Mutating a minibinder against geranylgeranylglyceryl phosphate synthase

The surface this binder covers on geranylgeranylglyceryl phosphate synthase from Zunongwangia profunda consists mainly of the side of a helix and the loops around it, with a mix of hydrophobic and charged residues. The binder is an 80-residue miniprotein. All structures and binding effects here are computed predictions, and none has been measured.

Target sequence: MPKILDAIIKASKINKKLLAVLIDPEKFATENYSYFIEKLPEAVTHIFVGGSTATTAQSEVCVDFIKTKTNLPVILFPGDKEQITEKADGILLLSLISGRNPEYLIEQHIKAVPKLLNAGLEIIPTGYLLLDGGNQSAVARVSKTKPIQQDEIELIRNTALAGAMLGKQLVYLEAGSGALIPVSEKVIAEVKRDLNIPLIVGGGIRNATQLKKAYKAGADLVVIGTAFENGEFK

Starting binder sequence: MKYEFKDKKFSKDAKRVFNRFLKRMEKEGATELKMVDFKKKEKRPGELVPLKDGSHLFIVYRKKGKILYAKLYLIPKPKR

Modelled complex:
């Protein structure tokens, strides 16, 4: 089994909760990431690298820098094929299955094949669902798709399950960067109930209370940003 | 050890900083420099050194015996 995916699946089976910090390569130079990475909470298990408009060069520098500071797995969370760098350990190969834009369902992947074949990255097929977080997310704007409203429980659940049936190895529920409302506990629980692959939740989770709610509802891995309020978190 | 910069993007300040780093590595036992591109999964040390123009020189390196392996990056100053 793939090394990164296998570890996530094993953690899910024993109810060991995982935590990723998302780092945007475009904003890397504007913040003191050296200090941030050195002070990551012990609970952090993964580093995700991705942004809406980062270049290949920005992504490469960012990943190399992170690898000088931590042994945690570094996984690309790319907005498009330009953010692929072989310096990472793996990539979430995202298909935006909440929308109907072929560019983000399959076309970006087709364009990325030449780069991915030779990158030596662990490729993790991921069903990516954009849910309404109370604001206009960068994902919605860039993809030109509408988020699914969080009260459309059956649509969200069936979309995630269809992704799993089609061969996705992870499902990622995304409320959006800067979301006012994270993915609700009800949505997480209803999706997790019948899902047989690990569940990732991200967007709008800013403190330990919100983090604990997501885990309790069934999230296997939660994604937080650099603005997360560490003071209550170990 | 000496390194002749071939990429014109490196300023005089960047060159001075890297040469100073090389002198320190020589004091720590390095006698040979090889410029490389590091691959994933390899843990390696790095230094981030501010430059006068607000950018940073980022030095990724690994010392194995007397050989110093290095890669250099320029990180531009933040946009407003």
């Amino acid at each position: 089994m793939p090394k990164i995916l296998d570890a996530i699946i094993k953690a899910s089976k024993i109810n060991k909760k995982l935590l990723a910090v998302l780092i945007d390569p475009e904003k890397f130079a504007t913040e003191n990431y050296s200090y941030f990475i050195e002070k990551l909470p012990e609970a952090v298990t993964h580093i995700f690298v991705g942004g809406s408009t980062a270049t290949t060069a920005q992504s490469e520098v960012c990943v190399d820098f992170i690898k000088t500071k931590t042994n945690l797995p570094v996984i690309l969370f790319p907005g498009d094929k330009e953010q692929i760098t072989e310096k990472a350990d793996g990539i979430l190969l995202l298909s935006l299955i909440s929308g109907r834009n072929p560019e983000y369902l399959i076309e970006q992947h087709i364009k990325a094949v030449p780069k991915l074949l030779n990158a030596g990255l662990e490729i993790i097929p991921t069903g990516y669902l954009l849910l309404d977080g109370g604001n206009q997310s960068a994902v919605a704007r860039v993809s030109k798709t509408k988020p699914i409203q969080q009260d459309e429980i059956e649509l969200i659940r069936n979309t995630a399950l269809a992704g799993a049936m089609l061969g996705k190895q992870l499902v990622y529920l995304e409320a959006g960067s800067g979301a006012l409302i994270p993915v609700s506990e009800k949505v997480i629980a209803e999706v997790k109930r019948d899902l047989n692959i690990p569940l990732i939740v991200g967007g709008g989770i800013r403190n330990a209370t919100q983090l604990k709610k997501a885990y309790k509802a069934g999230a296997d891995l939660v994604v937080i940003g650099t603005a997360f309020e560490n003071g209550e978190f170990k | 050890m000496k390194y002749e910069f071939k990429d014109k993007k490196f300023s005089k300040d960047a060159k001075r900083v890297f040469n100073r780093f090389l002198k320190r590595m020589e004091k720590e036992g390095a006698t040979e420099l090889k410029m490389v591109d590091f691959k994933k999964k390899e843990k390696r040390p790095g230094e981030l050194v501010p430059l006068k123009d607000g950018s940073h020189l980022f030095i990724v390196y690994r010392k194995k015996g007397k050989i110093l392996y290095a890669k250099l990056y320029l990180i531009p100053k933040p946009k407003r």

In the starting model, the binder's strands lay L48, F58, V60, Y73 and I75 over the target's helical residues V61, D64, F65 and T68 and its nearby loop residues F28 and A29. A binder loop supplies much of the polar contact, including salt bridges from D37 to target K87 and from R44 to target D64. Each variant is made from the best design so far and compared with it.

The first variant, K40R, leaves predicted affinity about the same. The binder's loop lysine rests against target K87 and hydrogen bonds to the backbone of target G120. Arginine preserves the charge, but this variant cannot be placed reliably on the target, so its contacts are unknown. The starting design stays.

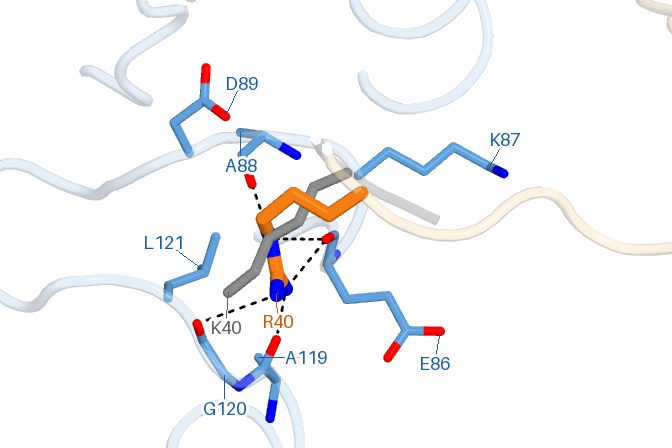
K40R, with the old side chain in gray, the new one in orange, and target residues including K87, A88 and G120 in blue. Dashes in these pictures mark polar contacts in a single prediction; the text counts only contacts that most of the models share.

With P78K, predicted affinity is again essentially unchanged. The proline, in a loop near the binder's C terminus, touches target A29 and T30, while lysine keeps only T30. Elsewhere, binder K43 gains contacts with target T68 and K69. The exchange brings no evident benefit, and proline is retained.

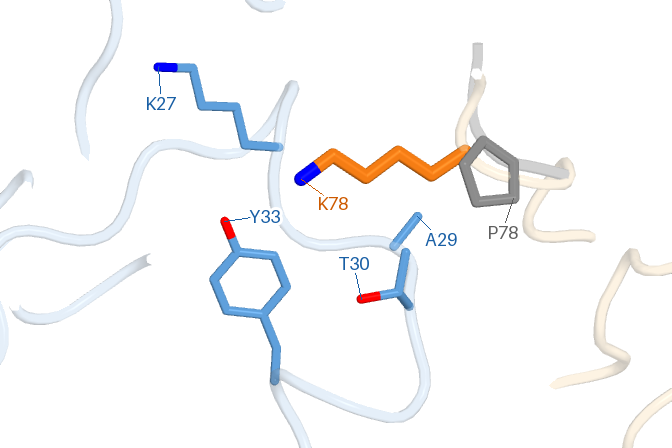
P78K beside target K27, A29, T30 and Y33.

L48F, on the binder's second strand, makes no appreciable difference to predicted affinity. Leucine sits against target F65. A phenylalanine could in principle pair with that ring, but the modelled complex is too uncertain to show whether it does. The mutation is dropped.

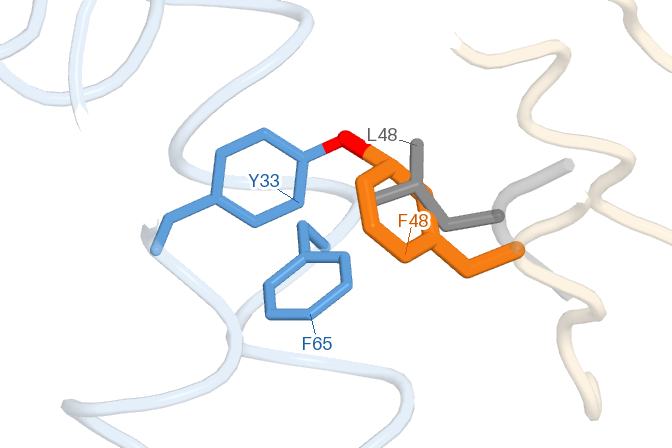
L48F with target Y33 and F65.

P45N, on the same strand, gives much higher predicted affinity. Both proline and asparagine merely graze target T68. Binder V60 loses its contact with target T68, binder I75 loses target A29, and binder R44 and K71 come near the similarly charged target K87, so the contacts do not explain the gain. One possibility is that removing proline, which restricts the backbone and lacks an amide hydrogen, lets the strand and preceding loop settle better. This variant becomes the best design so far.

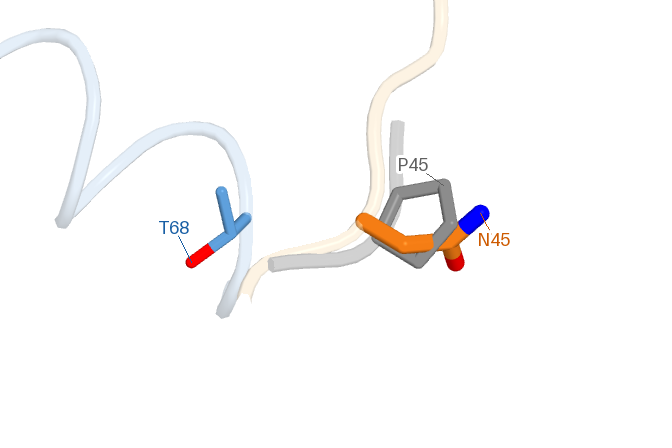
P45N next to target T68.

Adding K41D in the binder loop nudges predicted affinity slightly higher. The lysine has only a glancing contact with target D89, and the aspartate has no consistent partner. Direct contacts offer no explanation, although an acid might ease repulsion within this lysine-rich loop. K41D is carried forward with P45N.

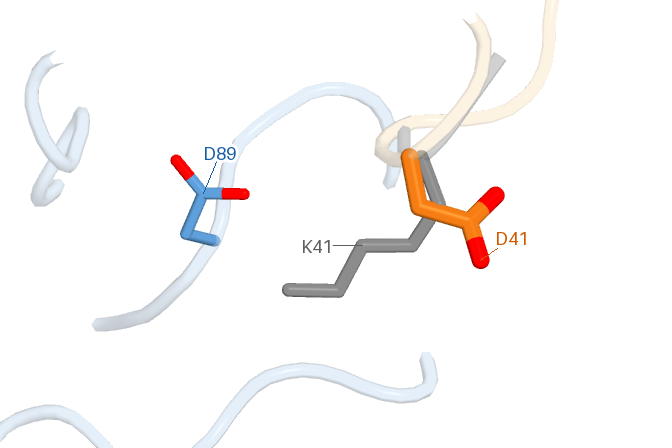
K41D near target D89.

Predicted affinity is far lower with R44S. In the best design so far, this loop arginine forms a salt bridge with target D64 and lies against target K67 and T68. Serine has neither the charge nor the length for that role, which probably accounts for the loss, though the variant has no dependable bound model to check this against. Arginine stays.

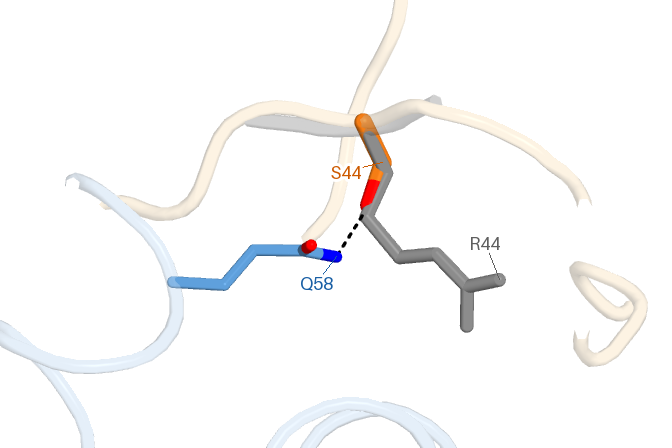
R44S with target Q58, showing the old binder superimposed on the new pose.

Y73R, on the binder's fourth strand, lowers predicted affinity. Tyrosine covers target V61 and D64 and hydrogen bonds to D64. Arginine still touches V61 and makes salt bridges with target E60 and D64, but it also puts a positive charge near target K87. The binder loop gains some polar contacts and loses others, including the salt bridge from its D37 to target K87. The new ion pairs apparently fail to repay the lost ring and the disturbance nearby, so tyrosine is kept.

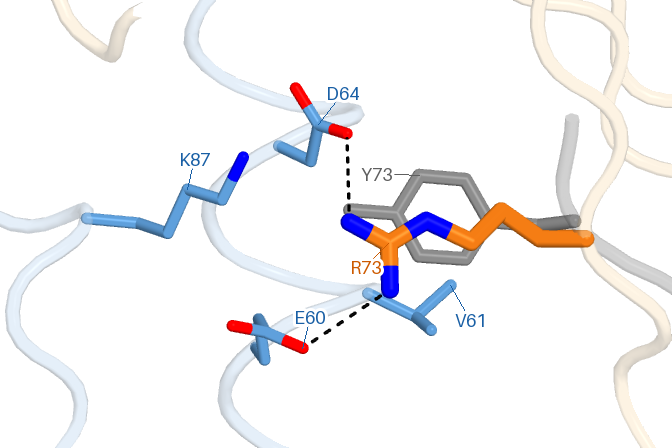
Y73R among target E60, V61, D64 and K87.

K40R is now made on the design carrying P45N and K41D, and predicted affinity comes out higher. Like the lysine, arginine has a main-chain hydrogen bond to target K67, contacts target K87 and A88, and bonds to the backbone of target G120. It adds hydrogen bonds to the backbone of target E86, A88 and A119, along with packing against target G120 and L121. Its guanidinium group can donate in several directions, which plausibly suits the carbonyls of these loops. The same mutation was neutral in the starting design, so its effect may depend on the surrounding sequence. It joins the best design so far.

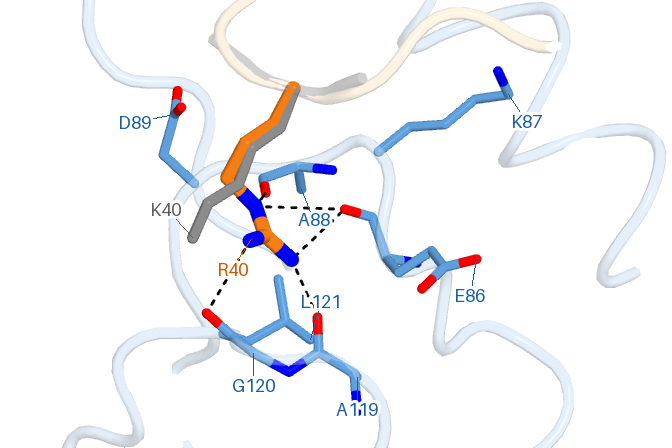
K40R with the target segments E86 to D89 and A119 to L121.

F58L, on the binder's third strand, yields slightly higher predicted affinity. Phenylalanine contacts target V61, D64 and F65, whereas leucine touches only F65. Meanwhile, binder G46 gains a main-chain hydrogen bond to target K69 and binder L48 reaches target A29, although binder D37 approaches the like charge of target E60. The smaller hydrophobic side chain may let the neighboring strand seat better. This mutation is also kept.

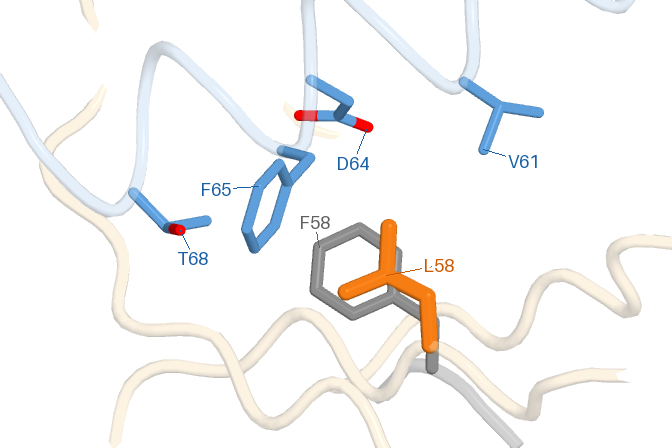
F58L facing target V61, D64, F65 and T68.

Predicted affinity holds about steady with H56F, on the same strand. Histidine lies against target A29 and hydrogen bonds to its backbone, while phenylalanine keeps just the packing. Either that bond is worth little or the more hydrophobic ring makes up for it. The design keeps histidine.

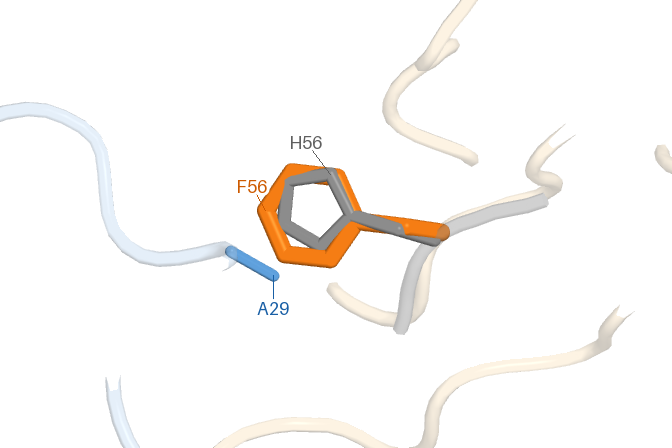
H56F beside target A29.

The N45K variant has about the same predicted affinity as the best design so far. Lysine, like asparagine, only brushes target T68. Binder L48 and H56 lose their packing with target A29, and binder P78 loses target T30, at no clear cost. This result fits the idea that the earlier gain came from removing proline more than from anything particular to asparagine, which remains in place.

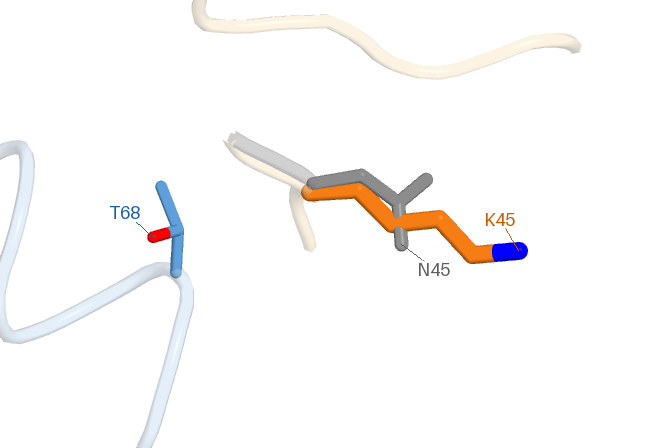
N45K next to target T68.

R40S sends predicted affinity much lower. Serine keeps the main-chain hydrogen bond to target K67, touches target K87 and bonds to the backbone of target K87 and A88. It loses the arginine's links to target E86, A119 and G120. A short, neutral side chain seems unable to span the two target loops, and the mutation is discarded.

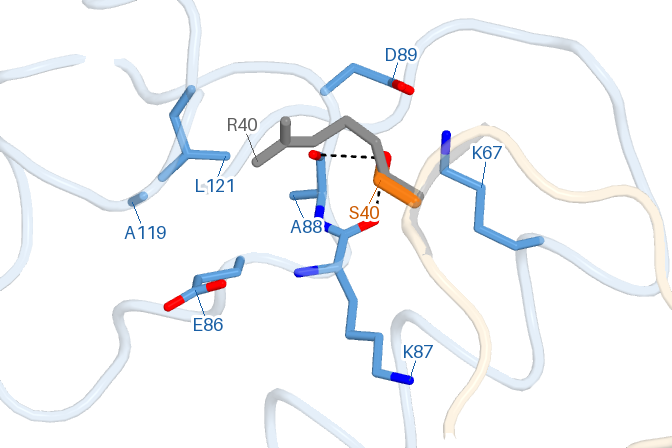
R40S with target K67, E86, K87, A88 and A119 among the residues shown.

The reversion R40K leaves predicted affinity roughly level. Lysine gives up the hydrogen bonds to target E86, A88 and A119, but keeps the contacts with target K67 and K87 and the bond to the G120 backbone. That argues against crediting too much to arginine's extra bonds, since it beats lysine in only one of the backgrounds tried. What both offer, and serine lacks, is a positive charge and the reach to target G120, and these are probably what matter most. Arginine is retained.

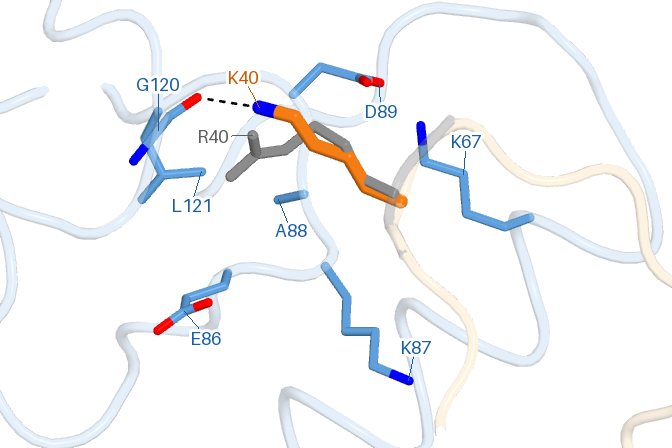
R40K with target residues including K67, E86, K87, A88 and G120.

For F38D, in the binder loop, predicted affinity is far lower. Both residues make the same main-chain hydrogen bond to target K87, so the direct contact does not account for the drop. Contacts shift elsewhere: binder R44 loses target K67 and binder L48 loses target A29, while binder R40, K43 and L58 gain contacts. The ring may help shape the loop, or another acid beside binder D37 may be unwelcome near target D64. Phenylalanine stays.

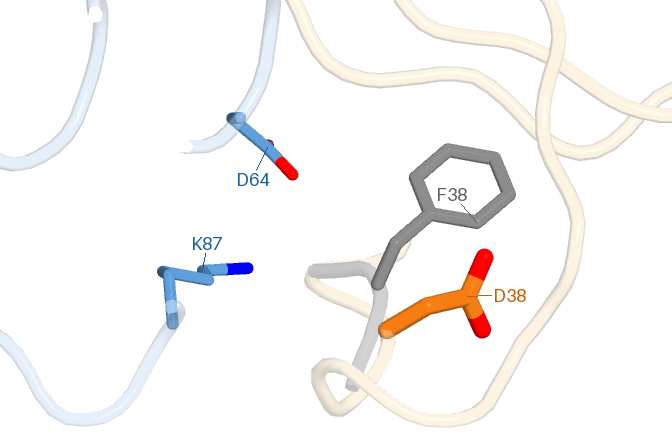
F38D with target D64 and K87.

The best design overall carries K40R, K41D, P45N and F58L. Its predicted affinity is much higher than that of the starting design, and its interface is modelled with confidence.

Final binder sequence: MKYEFKDKKFSKDAKRVFNRFLKRMEKEGATELKMVDFKRDEKRNGELVPLKDGSHLLIVYRKKGKILYAKLYLIPKPKR

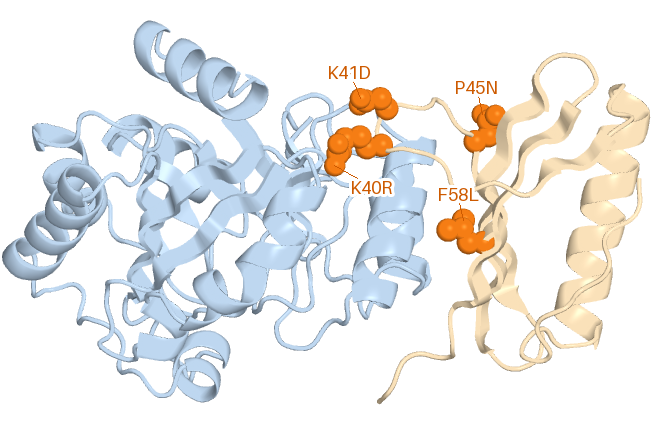
The whole final complex, with the target in pale blue, the binder in pale orange and the side chains that differ from the start as orange spheres.

Against this target, the predictions favor a binder loop with long, positive side chains: arginine or lysine at 40 to reach the target backbone at G120, and arginine at 44 to pair with target D64. On the binder's strands, they favor tyrosine at 73 over target V61 and D64, and slightly prefer leucine to phenylalanine at 58 against target F65. Binder L48, V60 and I75 complete the modelled hydrophobic face, though the latter two were never varied, and either histidine or phenylalanine serves at binder position 56.

The binder also fares better in these predictions with phenylalanine at 38, asparagine or lysine at 45 and, by a small margin, aspartate at 41, even though these side chains make little direct contact. The choices to avoid are proline at 45, serine at 40 or 44, aspartate at 38, and arginine at 73, despite the salt bridges it offers.